# Tuning an antibody Fv against aldehyde dehydrogenase

The target is aldehyde dehydrogenase, possibly just one domain of it: MAIFILKERATSRSMVVRARCTSCARTVAVENAGAEGTMVWRDPNLSSVELVRETDKPGLILKSD

The starting Fv, with VH and VL each numbered sequentially: VH: QVQLVQSGAEVKKPGSSVKVSCKASGGSFSSYGINWVRQAPGQGLEWMGGIPPGYGVINYAQKFQGRVTITADKSTSTAYMELSSLRSEDTAVYYCARTDLDENLKSPILDVWGQGTTVTVSS VL: QSVLTQPPSASGTPGQRVTISCSGSSSNIGDFIVNWYQQLPGTAPKLLIYDDNKRPSGVPDRFSGSKSGTSASLAISGLQSEDEADYYCAALDEDLVSWVFGGGIKLTVL

Modelled complex:
């Protein structure tokens, strides 16, 4: 299991999900979609998916504006 | 029902720019995205970029980044594609195509296409 | 070079079944829905198959789509002369953040 961050490209809307793969993370996001609809989380033109990598250095994972 | 009507054919010289229009009728223009796809003579389809539904972020194919500008005017329901620094290899038919946010679909589709605009680049 | 691979041509005789292939990768066909477009000579492309295997209204049921792994197929049964066209597979690609197309396959009806 790994941690993924999904970000809508047009807004600051985001999700942090636990999943085994990128497409699995999108499936979890689709299952939890709200008023934005499911297509936002299916379409890479509308949202990104990024693996949160383990590292021993401090760094920003997610910022909400 | 949605229709896309494109501007007429263009003949251009190398180094110039072309701006192709795509006017939508029917449906809610703000609810769907417009994509641009070109086809060189005897060649396949190539996605150039598009405006997603809601006009949030315009995406461009890496090959065209820096040369293509895609815009839209909601008041006239018209999308535009401008390609600069034209070369002979930019000779092609340029299509606009619609995507819609339909929750009944598992994936976006390019369901309505314009008639195409022939752009010829010659010296 | 197209991102999705299709053979450049295929042929069949009226009444036969023809299968048109499309090969991709995990970043496109492996993770995303495959659509098919038909392009008759001198015309714009038209959506033929969506959601891997569904037909829009007006597309005959002799057209069918399927997908397995990173490959997809379009089958045309009962081949007719009007099916002579170019056929393109298409999918979204996670890495390219774009639509990707096959190179197109010219179907000839003999």

All structures and binding outcomes here are computed, not measured.

## The heavy-chain loops

Problem: Suppose we swap in VH N104S. Is that an upgrade for binding?

Solution: Yes, a predicted upgrade, and this design becomes the baseline. Neither asparagine nor serine makes steady contact with the target from this CDR-H3 position, so the contacts don't explain the gain. The smaller side chain may suit the loop's shape.

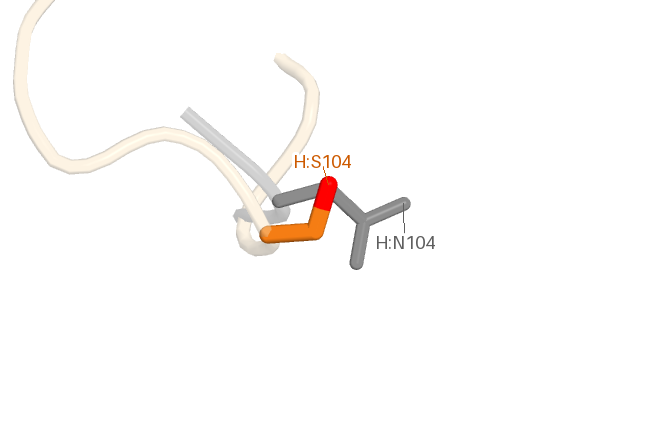
VH N104S, with the old side chain gray and the new one orange; target residues, blue in other close-ups, are too distant to appear. Each close-up shows one of several predicted models, with close polar atoms joined by dashes; a bond that most other predictions lack is treated as absent in the text.

Problem: A quick check on VH E103Y: gain, loss or wash?

Solution: A large predicted loss, so the baseline stands. This CDR-H3 glutamate rests against target G37 and T38 and hydrogen-bonds to both the side chain and backbone of T38. The tyrosine design has no reliable bound structure, but a bulky ring probably cannot reproduce those bonds.

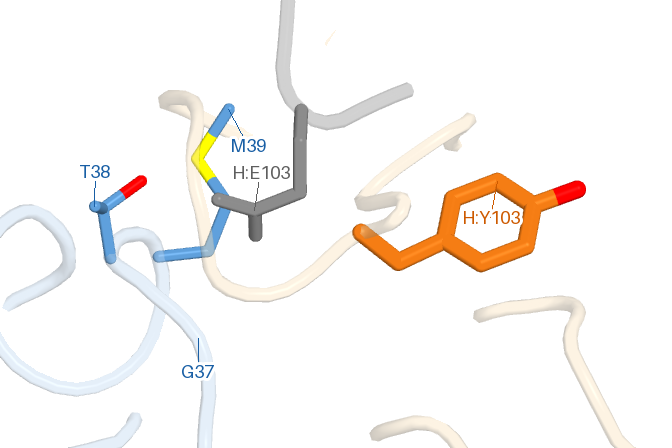
VH E103Y overlaid on the baseline pose, with target G37, T38 and M39.

Problem: If VH P52S goes in, what happens to binding?

Solution: Predicted binding increases greatly, and the substitution is carried forward. Proline in CDR-H2 presses against target L46, whereas serine only grazes it. However, VH V57 and VH L101 now reach L46, and VH E103 gains a hydrogen bond to the backbone of target M39.

In exchange, VH V57 leaves target R9, and VH N59 and VL V97 stop packing against target N45. Removing the rigid proline may let the neighbouring residues settle around L46.

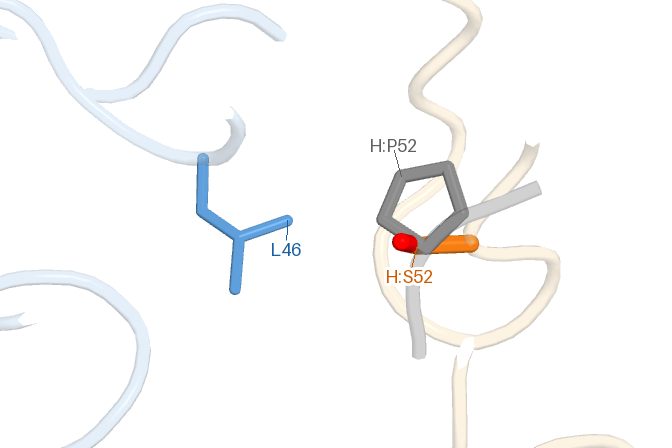
VH P52S beside target L46.

Problem: Does VH L101Y help or hurt the interaction?

Solution: It is predicted to help, and it joins the baseline. Leucine in CDR-H3 lies against target M39 and L46. Tyrosine keeps both hydrophobic contacts and adds a hydrogen bond to target D43. A ring tipped with a hydroxyl seems well matched to a greasy patch bordered by an acid.

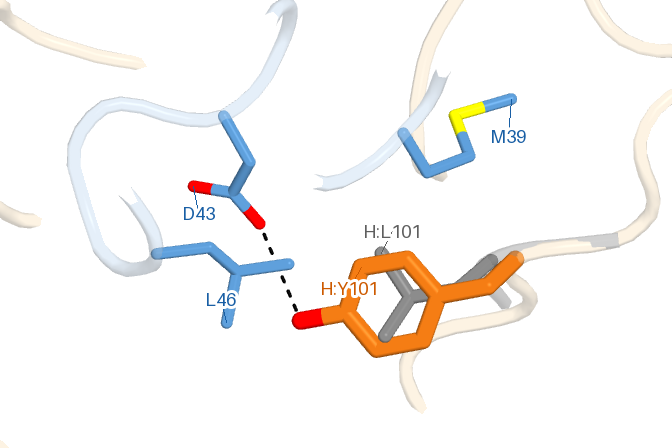
VH L101Y with target M39, D43 and L46.

Problem: Does VH V57F weaken or strengthen the binder's grip?

Solution: It weakens the predicted grip, so valine stays. In CDR-H2, valine contacts target L46, while phenylalanine touches both L46 and N45. The extra contact does not pay off, perhaps because the ring crowds the polar N45.

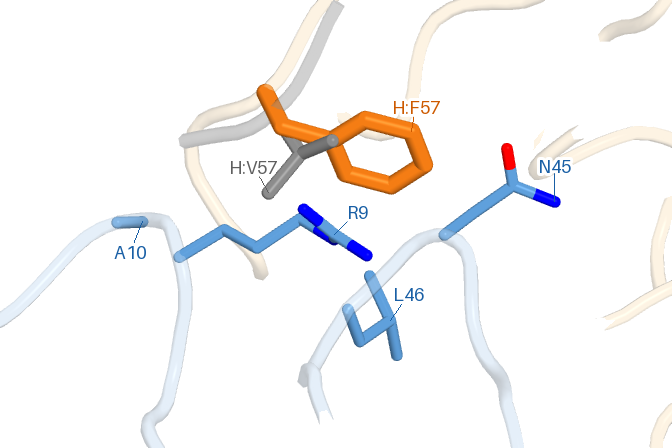
VH V57F with target R9, A10, N45 and L46.

Problem: Would swapping in VH Y55F be an upgrade?

Solution: No, the prediction is more of a wash, and the baseline keeps tyrosine. Either ring at this CDR-H2 position sits against target V40 and L46. That suggests the ring supplies the contact and the hydroxyl adds little.

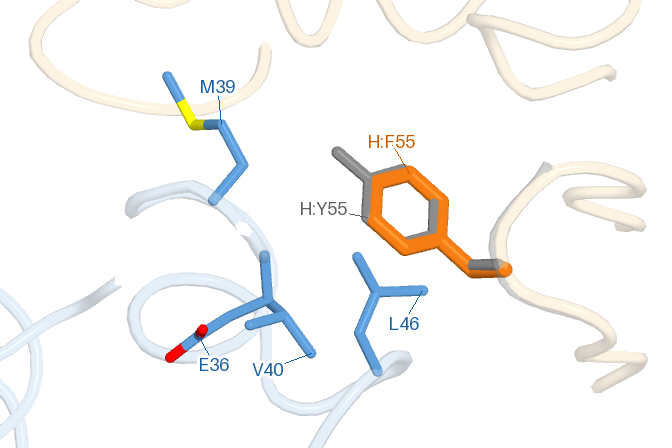
VH Y55F with target E36, M39, V40 and L46.

## CDR-L3 and CDR-H3

Problem: Is VL L92Y a gain, a loss or a wash?

Solution: A large computed loss, and it is dropped. Leucine in CDR-L3 fits against target D43 and P44. Tyrosine keeps P44 and hydrogen-bonds to target R9, but gives up D43.

The change also spreads. VL D31 loses its hydrogen bond and packing with target S23 and touches T22 instead, while VH E103 no longer packs against target T38. The larger side chain appears to push the interface out of register.

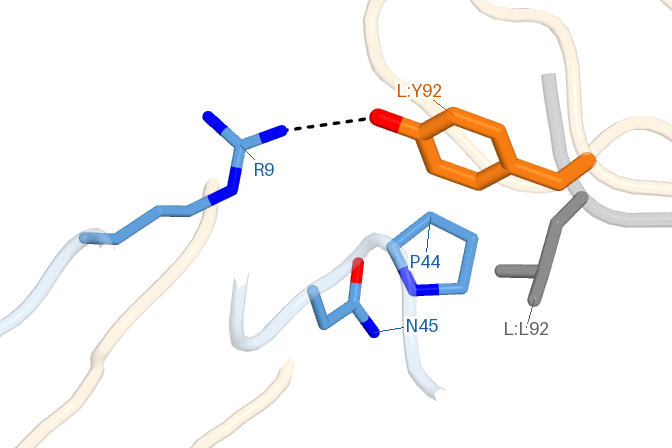
VL L92Y, with the baseline binder overlaid on the new pose, near target R9, P44 and N45.

Problem: What happens to binding with VL W99T?

Solution: Predicted binding decreases sharply, so tryptophan remains. It only brushes target N45, which hardly explains the drop, and the threonine design cannot be placed on the target with confidence. The big ring may support CDR-L3 or the pairing of VH with VL.

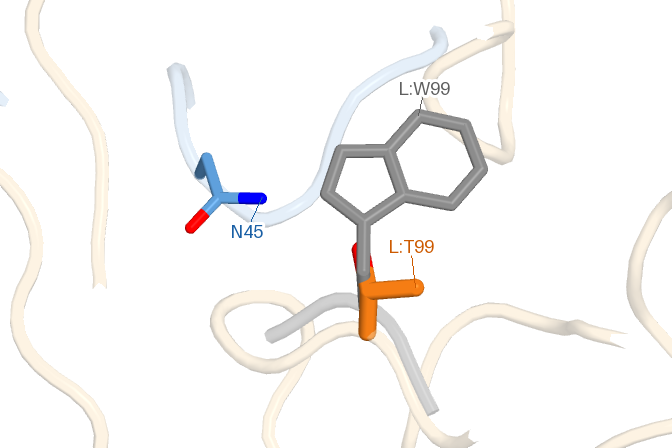
VL W99T overlaid on the baseline pose, beside target N45.

Problem: Would VH K106I help or hurt?

Solution: Neither, according to the prediction, and the baseline is unchanged. This CDR-H3 residue hydrogen-bonds to target R42 through its own backbone, which isoleucine can do just as lysine does.

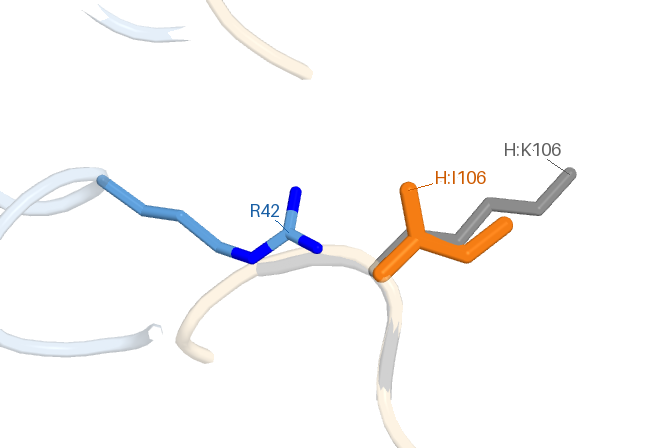
VH K106I beside target R42.

Problem: Is the grip weaker or stronger with VL D93Y?

Solution: It is predicted to be much weaker, so aspartate stays. This CDR-L3 residue makes only glancing contact with target P44, and the tyrosine design yields no trustworthy pose. Direct contacts don't account for the loss, though a small polar residue may be needed to shape the loop.

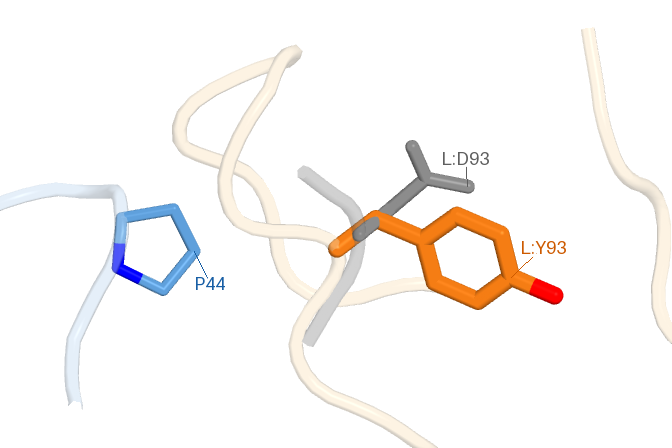
VL D93Y overlaid on the baseline pose, beside target P44.

Problem: Suppose VH D102N goes in. Is that an upgrade?

Solution: No, it is a predicted wash and is not kept. Aspartate and asparagine both just skim target M39 from CDR-H3, so the negative charge seems to matter little here.

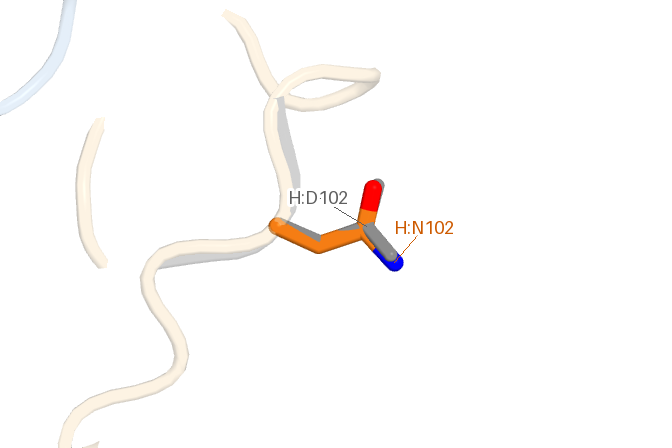
VH D102N, with no target residue near enough to draw.

Problem: A quick check on VL L92I: gain, loss or wash?

Solution: A predicted loss, so leucine holds its place. Isoleucine retains target P44 but, like tyrosine, loses D43. A new contact between VL E94 and target P44 does not make up for it. Leucine and isoleucine are the same size and differ in where they branch, which points to shape as the issue.

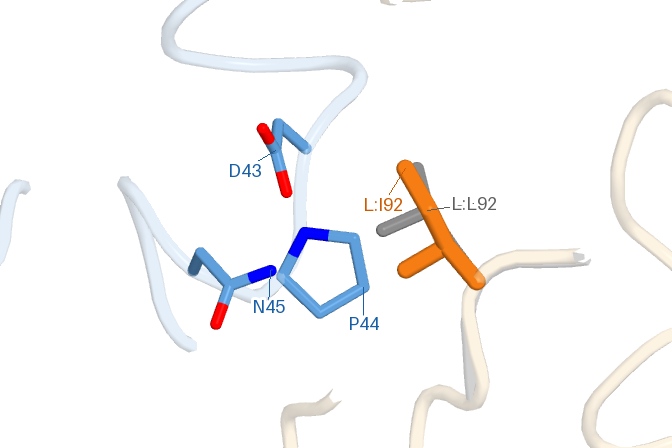
VL L92I with target D43, P44 and N45.

## Around target S23, R42 and P44

Problem: If we introduce VL D31E, what happens to binding?

Solution: Predicted binding stays put, as does the baseline. Aspartate in CDR-L1 touches target S23 and hydrogen-bonds to it. The longer glutamate still touches S23 but trades the hydrogen bond for a salt bridge with target R26, apparently an even exchange.

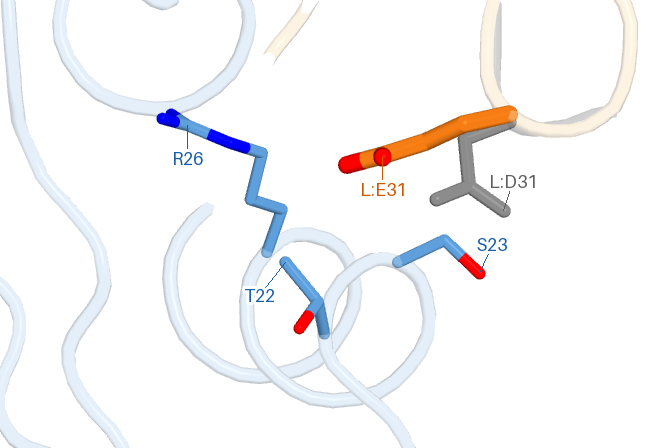
VL D31E with target T22, S23 and R26.

Problem: Does VH K106H help or hurt the interaction?

Solution: Neither, really, in the computed result, so lysine stays. The backbone hydrogen bond to target R42 survives again, consistent with a tolerant position. Elsewhere, VH P108 gains packing against R42 while VH N59 loses its packing against target N45.

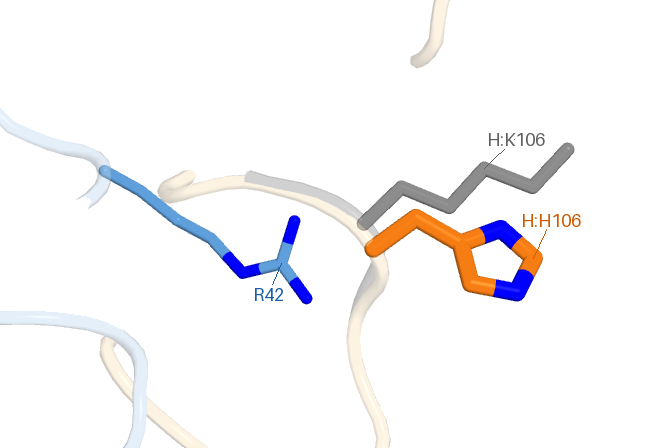
VH K106H beside target R42.

Problem: Does VH S107D weaken or strengthen the grip?

Solution: The modelled grip is essentially unchanged, and serine is retained. From CDR-H3, serine scarcely reaches target M39 and R42, whereas aspartate forms a salt bridge with R42. That arginine also gains contact with VL F32 and a hydrogen bond to the VL D31 backbone, and VL E94 meets target P44.

However, two hydrogen bonds disappear: from the VH K106 backbone to target R42, and from VL D31 to target S23. The gains and losses plausibly cancel.

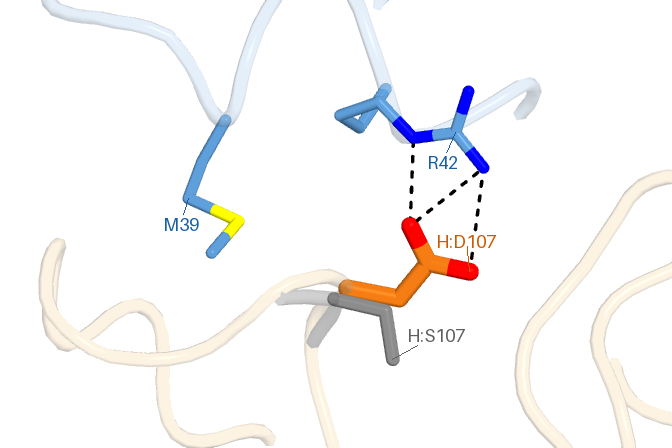
VH S107D with target M39 and R42.

Problem: Suppose we swap in VL L92T. Is that an upgrade?

Solution: No, it is a large predicted downgrade, and the baseline stands. Leucine covers target D43 and P44, while the threonine design has no dependable pose. Threonine is shorter, more polar and branched near the backbone, so it probably cannot fill the same space.

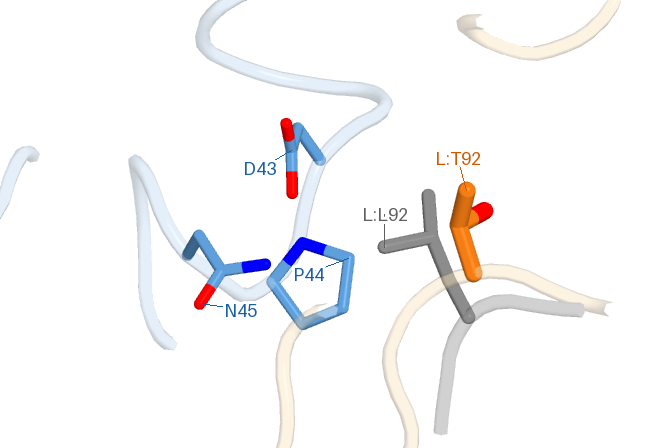
VL L92T overlaid on the baseline pose, with target D43, P44 and N45.

## The whole interface

The best design carries VH P52S/L101Y/N104S. It is predicted to bind far better than the start, and its interface is modelled with confidence.

Its sequence: VH: QVQLVQSGAEVKKPGSSVKVSCKASGGSFSSYGINWVRQAPGQGLEWMGGISPGYGVINYAQKFQGRVTITADKSTSTAYMELSSLRSEDTAVYYCARTDYDESLKSPILDVWGQGTTVTVSS VL: QSVLTQPPSASGTPGQRVTISCSGSSSNIGDFIVNWYQQLPGTAPKLLIYDDNKRPSGVPDRFSGSKSGTSASLAISGLQSEDEADYYCAALDEDLVSWVFGGGIKLTVL

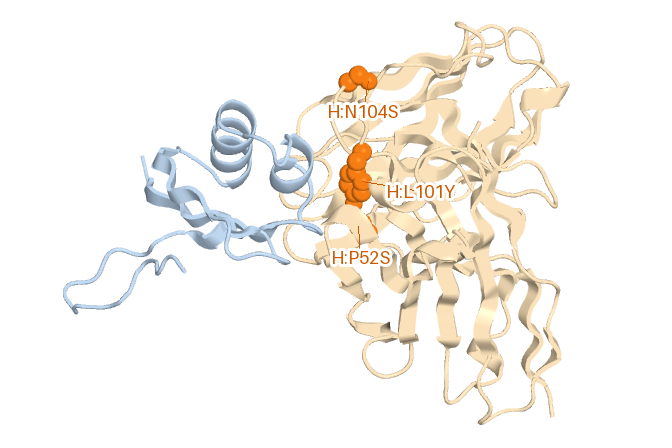
The final complex, with the target pale blue, the binder pale orange and the VH P52S/L101Y/N104S side chains as orange spheres.

The predictions favor hydrophobic cover for target M39, V40 and L46. It comes from an aromatic ring at VH 55, a compact valine at VH 57, VH P108, and a tyrosine at VH 101 that also hydrogen-bonds to target D43. Serine is preferred over the starting residues at VH 52 and VH 104, probably for indirect reasons.

Polar contacts surround that patch: VH E103 with target T38, VH N59 with target N45, VL D31 with target S23, and VL E94 with target R26. VL F32 and VL L92 lie against target P44, and leucine outranks every alternative tried at VL 92. VH 102, VH 106, VH 107 and VL 31 tolerate the substitutions tested, although new salt bridges from the last two bring no predicted gain.

The predictions argue against bulky rings at VH 57, VH 103, VL 92 and VL 93. They also disfavor shrinking VL W99, which appears to matter despite making little contact with the target.